# A minibinder for a Nitrososphaerota response regulator receiver protein

Target sequence: MYNIPTAIVVDDDAETVSVFCEYLKILDVKVEGFGYNGKEAKELYVKFRPDIVFLDLVMPDYDGFYALEKIMQADPEANVVILTASHLDWYDQKRLEKMRPSKVILKPFDVDVVAELVDEHRKPLQRIRG

Starting binder: SPEEEERRKRQEFMRFLRSLMRHLERHEERARASGKPDGPARLAHAQELYAKAESMLGEAEALEQ

Co-folded model of the target and the binder:
Amino acid sequence: MYNIPTAIVVDDDAETVSVFCEYLKILDVKVEGFGYNGKEAKELYVKFRPDIVFLDLVMPDYDGFYALEKIMQADPEANVVILTASHLDWYDQKRLEKMRPSKVILKPFDVDVVAELVDEHRKPLQRIRG
Amino acid sequence: SPEEEERRKRQEFMRFLRSLMRHLERHEERARASGKPDGPARLAHAQELYAKAESMLGEAEALEQ
């Protein structure tokens, strides 16, 4: 008896969002919303408080750094998984380290990584001792 | 350059789609073997996404030409 993990997906590429959301549904994840920029990511987070945020780092205007900052300000325990197209330069790496996302995955990635992350969230919260 | 960035994004998306198709093939095998009441629905869902991914991959490959 496991909770169905909830998620939101934010990436500026609509085709990526569409396919990624459908894949999560196959993994038995409830996709509560999706968006295309960091402002939408923050709005979706506050509205839904999902178990997992899948967040692209590189987006025009309101980017993934903006989103991560706002989400972590709203909920320091937020589970944000960053997806990014390339290795971060030194400055962006330092920014990201200070913000402490749950995980950083480089594009292109094998979708099995997502399945593993989702499976970790199917377990009851009792895996957190205390 | 803009052209190099667009090509890189397209190639990243193509690799993502190929990875997804491989995973969906394994998912279909498990759904067929499960014998669970929702197995046929899960199989159909995976087949639909596979077809969508295959179509998008073909379009992306055509742009690489």

All structures and effects on binding described here were computed, not measured.

## The early turns of helix 1

The first design carried F13M, and its predicted affinity decreased relative to the starting binder, the initial baseline. The binder's Phe13 had rested against target Glu15 and Thr16. Methionine reached only the threonine, and binder Leu17 lost contact with target Val19. The flat ring probably covered this surface better than a flexible chain.

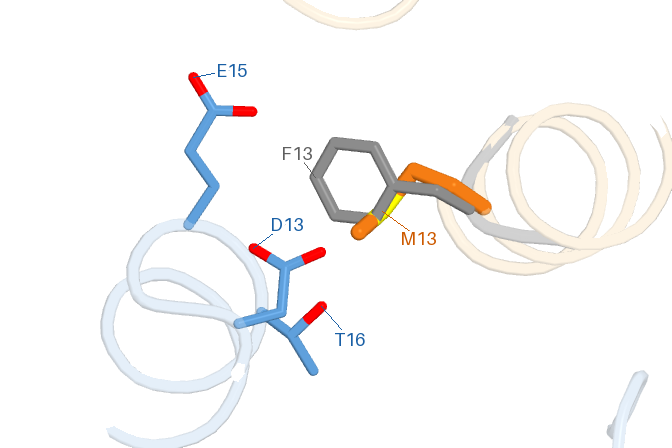
F13M beside target Asp13, Glu15 and Thr16, with the old side chain gray, the new one orange and target residues blue. Only one of the repeated predictions is pictured each time, with dashes for its possible hydrogen bonds; the text follows the consensus of the predictions, so the two can differ.

K9R, placed in the baseline, seemed inconsequential for predicted binding. Binder Lys9 had only grazed target Asp12, whereas arginine formed a salt bridge with it. Ion pairs at an interface rim compete with water, which may explain the lack of gain. Like all replacements that tied or lost, it was dropped.

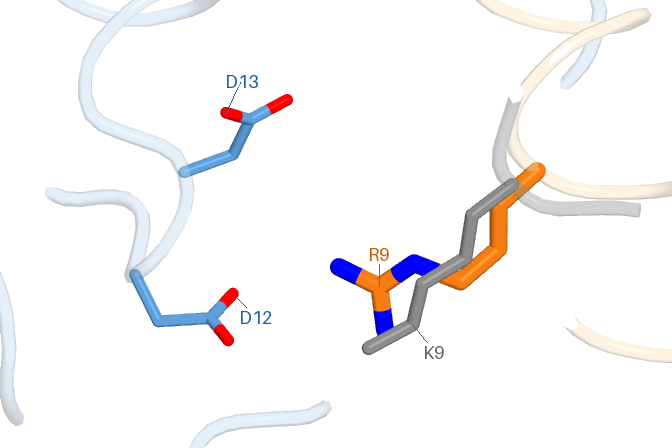
K9R near target Asp12 and Asp13.

E12P made the binder inferior to the baseline in modelled binding. Binder Glu12 had brushed target Ala85, Lys107 and Pro108, and proline settled against the last of these, but binder Phe13 lost target Thr16. Proline lacks the backbone NH that a helix uses, so it may have distorted this turn.

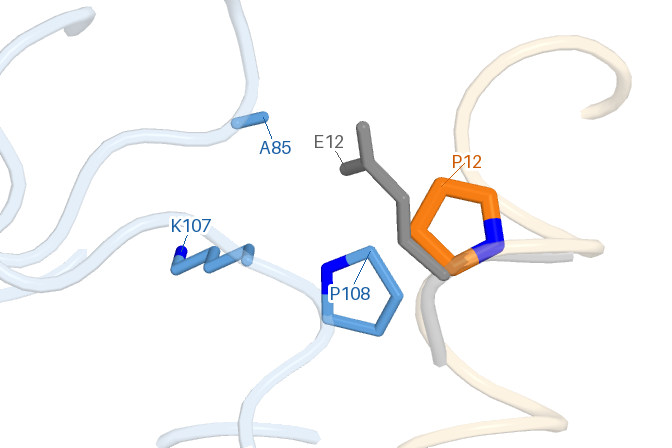
E12P with target Ala85, Lys107 and Pro108.

## The target's Glu22–Ile26 helix and the loops across the site

The variant with R15H and L49H was predicted to bind far less strongly than the baseline. At binder position 15, histidine kept target Pro108 and added Phe109. On helix 2, binder Leu49 had lain across target Glu22, Tyr23 and Ile26, and histidine there missed the tyrosine. Binder Arg42 also lost its salt bridge to target Asp28, and binder His45 came away from target Lys25 and Ile26. The losses clustered on helix 2, although this design alone could not separate the replacements.

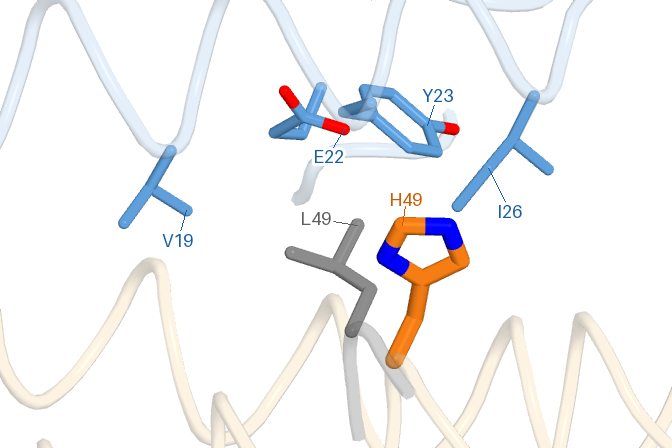
L49H among target Val19, Glu22, Tyr23 and Ile26.

Computed affinity following L20V and L49D turned out far lower. Both binder leucines had touched target Tyr23, but the new complex could not be modelled reliably, leaving no contacts to compare. Shortening one hydrophobic side chain while putting a carboxylate near target Glu22 and Ile26 was plausibly costly.

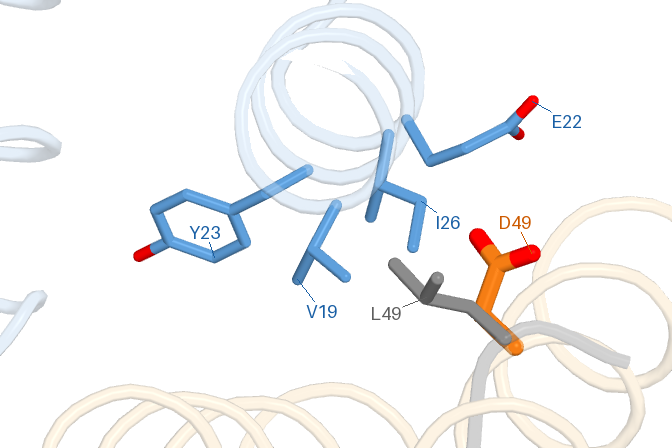
L49D with target Val19, Glu22, Tyr23 and Ile26.

After R8Q, predicted affinity stayed at the baseline level. Binder Arg8 had made no lasting contact, and glutamine merely skimmed target His87, suggesting that this position lay outside the working interface.

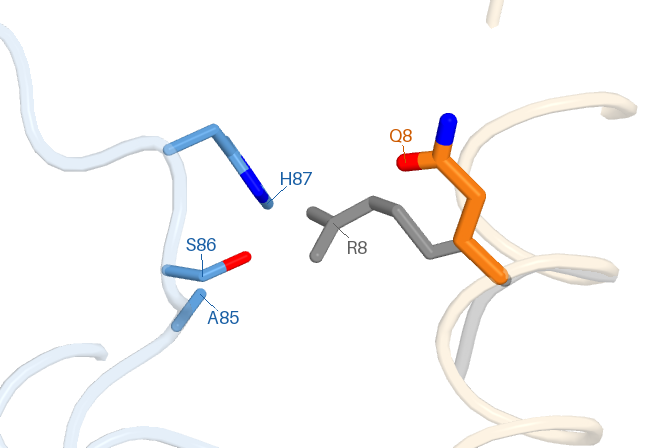
R8Q near target Ala85, Ser86 and His87.

L49Y appeared strongly unfavorable to binding in the model. Tyrosine retained the leucine's contacts with target Glu22 and Ile26, but not Tyr23. Along helix 2, binder His45 lost target Lys25, binder Lys52 lost its hydrogen bond to target Ser18, and binder Met56 lost target Glu15. A bulky ring here probably kept the helix from seating properly.

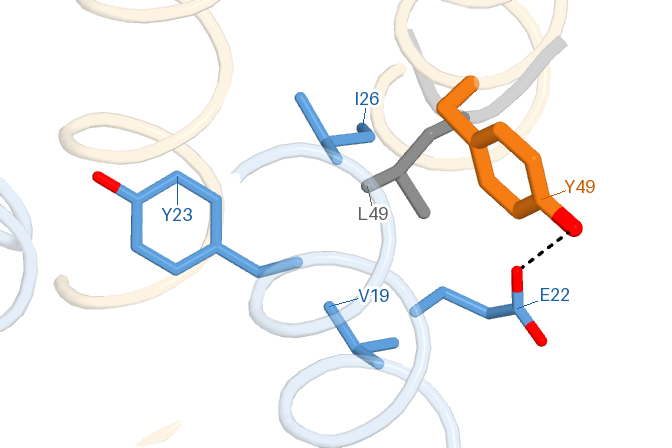
L49Y among target Val19, Glu22, Tyr23 and Ile26.

R15H alone made the binder superior to the baseline in predicted binding, and it was carried forward. Arginine had touched only target Pro108, while histidine lay against both Pro108 and Phe109, although binder His45 lost target Lys25. A compact ring presumably suited the two rings of this loop. The result also pointed to L49H as the liability in the earlier pair.

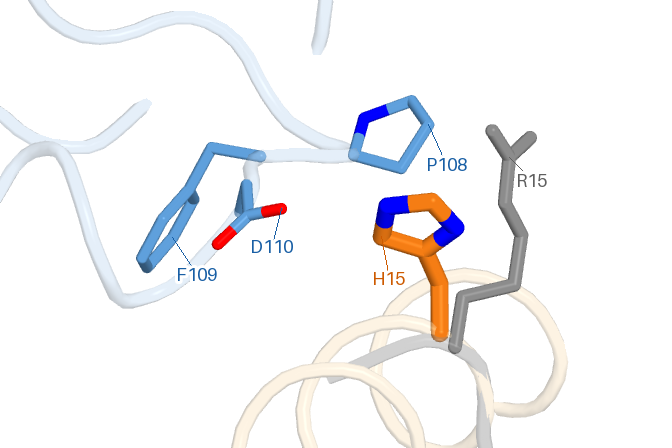
R15H beside target Pro108, Phe109 and Asp110.

## Along the target's Glu15–Ile26 face

The H27Y variant was predicted to bind about as strongly as the new baseline. Binder His27 had leaned on target Ile26, and tyrosine found no stable partner, while binder Arg42 gained packing against target Asp28. The histidine's contact therefore looked dispensable in this setting.

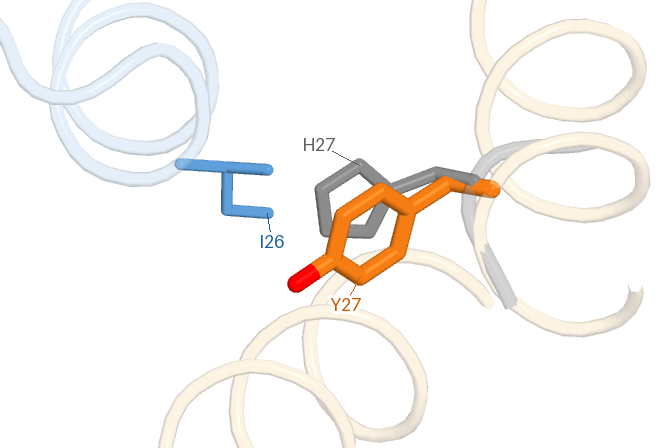
H27Y near target Ile26.

Modelled affinity following E59L was essentially unchanged. Binder Glu59 had sat close to the like charge of target Glu15. Leucine removed that pairing but made no steady contact of its own, so any repulsion was probably weak.

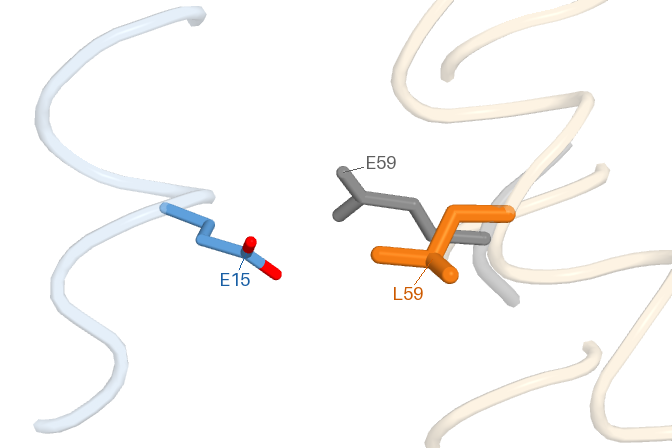
E59L near target Glu15.

With E12Q and L20A together, predicted affinity fell below the baseline. Glutamine preserved the packing of binder position 12 against target Lys107. Alanine gave up the leucine's contact with target Tyr23 and scarcely reached Val111. Hydrogen bonds from binder His23 to target Asp112 and from binder His45 to target Glu22 disappeared, though binder Lys52 gained a salt bridge to that glutamate. Lost hydrophobic bulk seemed the likelier cause, but L20A was never tested alone.

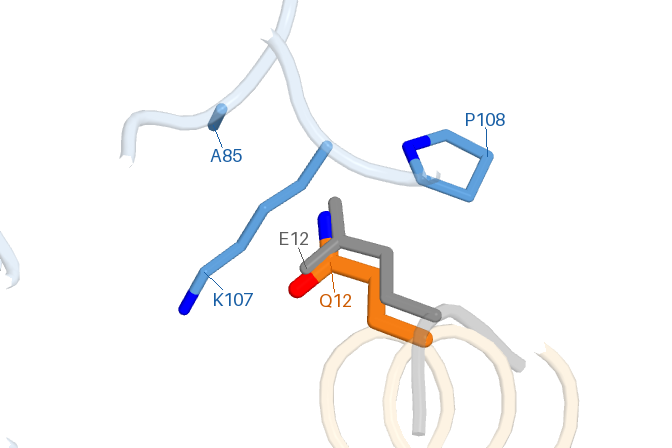
E12Q with target Ala85, Lys107 and Pro108.

H27M seemed to matter little to computed binding. Methionine took over the histidine's contact with target Ile26. Elsewhere, binder His15 gained a hydrogen bond to target Asp110, while binder Ser19 and Leu24 lost packing against target Val111 and Ile26, respectively, changes that may have cancelled.

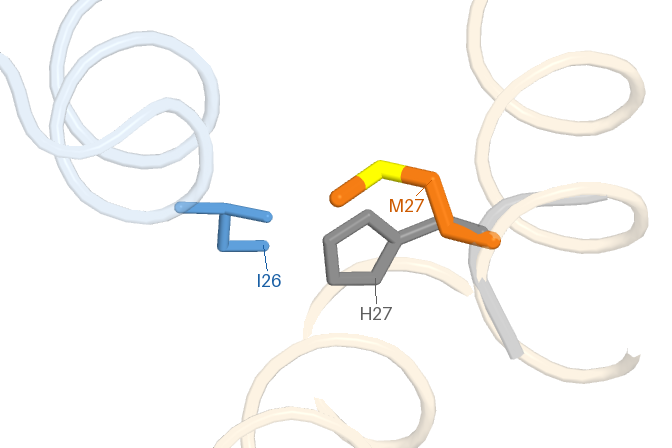
H27M beside target Ile26.

K52Q left the binder on par with the baseline in expected binding. Glutamine hydrogen-bonded to target Ser18 just as lysine had, so the positive charge was apparently unnecessary.

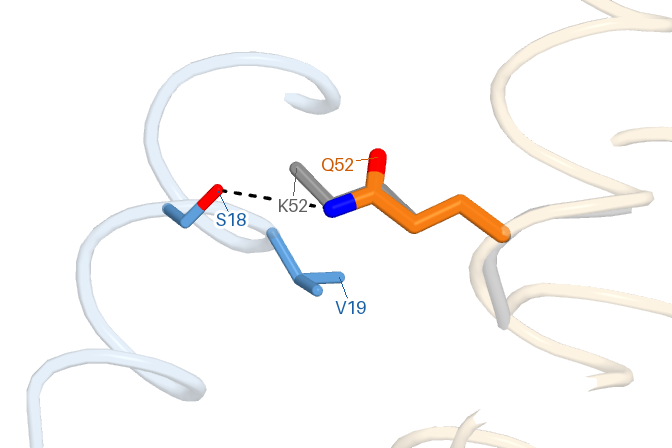
K52Q near target Ser18 and Val19.

## Between target Tyr23 and the Pro108–Asp112 segment

The design combining H15E and F16W was predicted to bind less strongly than the baseline. Glutamate kept target Pro108, lost Phe109 and brought a negative charge near target Asp110. Tryptophan occupied the same hydrophobic patch as binder Phe16, formed by target Val19, Phe20, Phe109 and Val111. Binder Ser19 traded packing against target Asp110 and Val111 for a hydrogen bond to the aspartate, and binder Glu12 lost target Lys107. Either losing the histidine or crowding the patch could have been responsible.

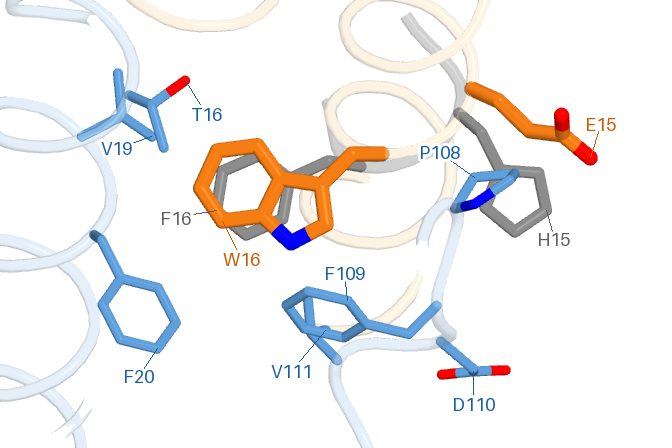
F16W and H15E with target Val19, Phe20, Pro108, Phe109, Asp110 and Val111.

Predicted affinity following H23S and K52H turned out higher, and both joined R15H in the baseline. Serine kept the hydrogen bond and packing that binder His23 had made with target Tyr23, but gave up target Val111 and Asp112. Histidine at binder position 52 only grazed target Ser18, where lysine had hydrogen-bonded. These thinner contacts did not explain the gain. A smaller residue beside the tyrosine may have relieved crowding, but neither replacement was isolated.

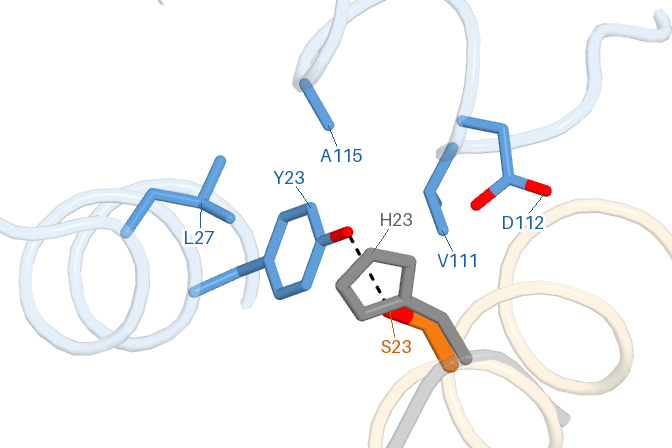
H23S among target Tyr23, Leu27, Val111, Asp112 and Ala115.

## Around target Ile26 and the binder's outer surface

Following H27Y and E29A, modelled affinity decreased against this baseline. Tyrosine touched target Ile26 as histidine had, and binder position 29 had no regular partner before or after. Binder Arg42 and His45 even gained packing against target Asp28 and Lys25, respectively, so the contacts offered no explanation. Since H27Y had been neutral earlier, either E29A or the changed background may have mattered.

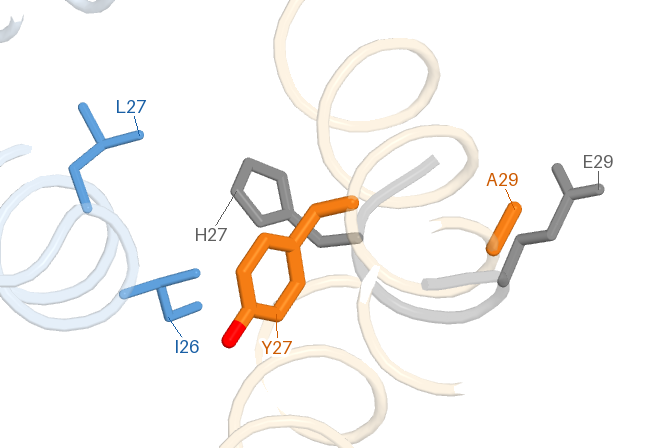
H27Y and E29A with target Ile26 and Leu27.

E28M and L49T together appeared inconsequential for predicted binding. Binder position 28 stayed clear of the target. Threonine kept target Ile26 but lost the leucine's contacts with Glu22 and Tyr23, while binder Leu20 and His52 picked up target Val19 and binder His45 reached target Lys25.

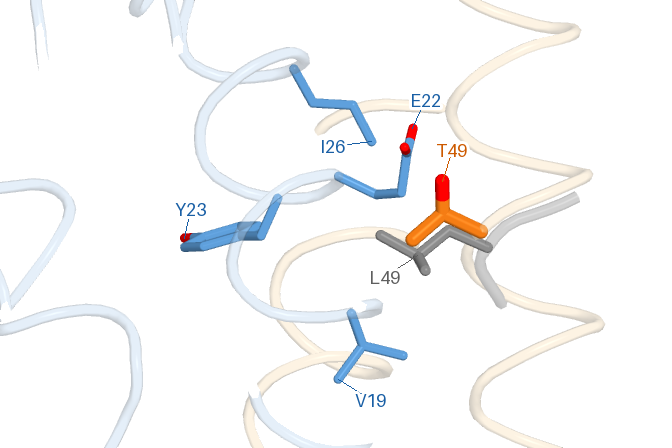
L49T, from the design with E28M, among target Val19, Glu22, Tyr23 and Ile26.

L49T alone also left the binder level with the baseline in computed binding. Threonine again held only target Ile26, and binder Leu20 and His52 again gained target Val19. Losing target Tyr23 from this position was thus tolerable, at least in this background. A small neutral residue perhaps let its neighbors compensate, whereas a ring got in their way.

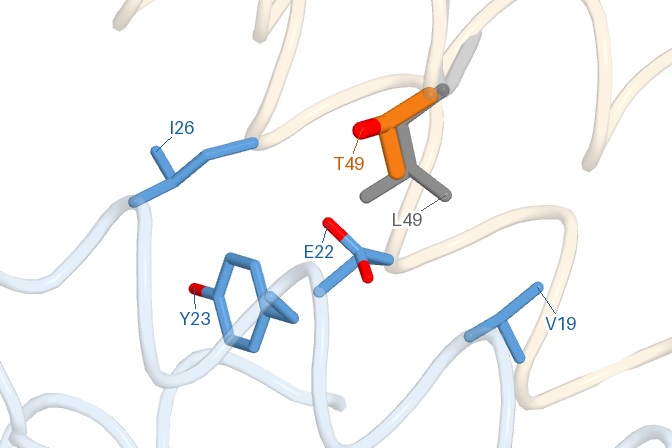
L49T alone among target Val19, Glu22, Tyr23 and Ile26.

The L43V variant was expected to bind about as strongly as the baseline. Neither leucine nor valine at this helix 2 position engaged the target consistently, which fitted the lack of effect.

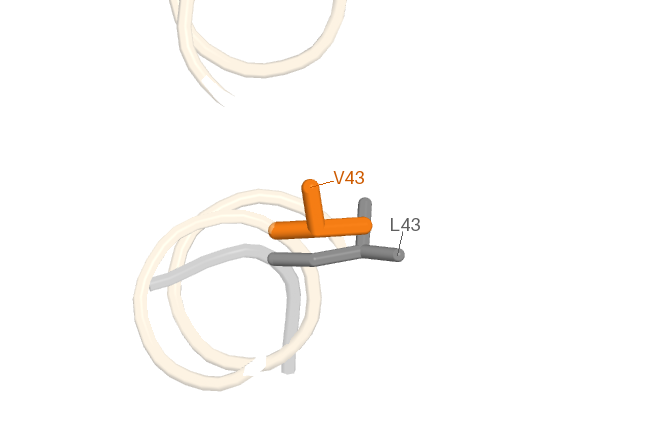
L43V, with no target residue close enough to be drawn.

## The whole interface

The best design carried R15H, H23S and K52H, and its predicted binding was far better than that of the starting binder, with a confidently modelled interface.

Final sequence: SPEEEERRKRQEFMHFLRSLMRSLERHEERARASGKPDGPARLAHAQELYAHAESMLGEAEALEQ

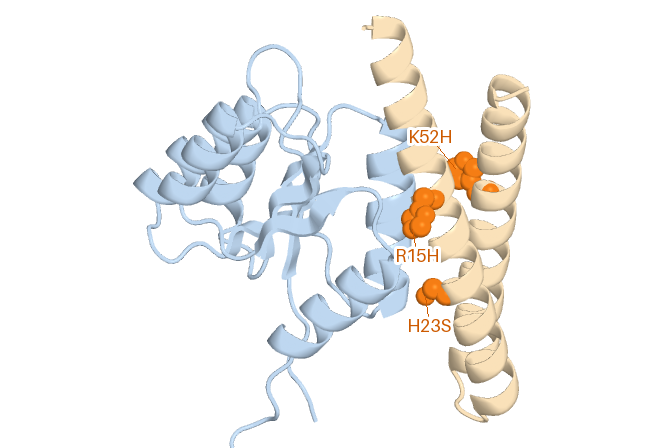
The final complex, with the target pale blue, the binder pale orange and the side chains changed by R15H, H23S and K52H as orange spheres.

The predictions favored a hydrophobic center on binder helix 1, with Phe13 over target Glu15 and Thr16, binder Phe16 in the patch of target Val19, Phe20, Phe109 and Val111, and binder Leu20 against target Tyr23. Histidine at binder position 15, facing target Pro108 and Phe109, was the only replacement that helped on its own. Binder Ser23 and His52 were favored as a pair. Around this center, binder Arg22, Arg26 and Arg42 paired with target Asp110, Asp112 and Asp28, respectively, though those arginines were never varied.

On helix 2, the predictions favored a modest, uncharged side chain at binder position 49, either leucine or threonine, against target Ile26. They disfavored rings at that position, proline at binder position 12 and methionine at 13. On the weaker evidence of paired replacements, they also argued against shrinking binder Leu20, placing acids at 15 or 49, and enlarging Phe16 to tryptophan. Adding a salt bridge or removing a like charge at the rim brought no predicted benefit.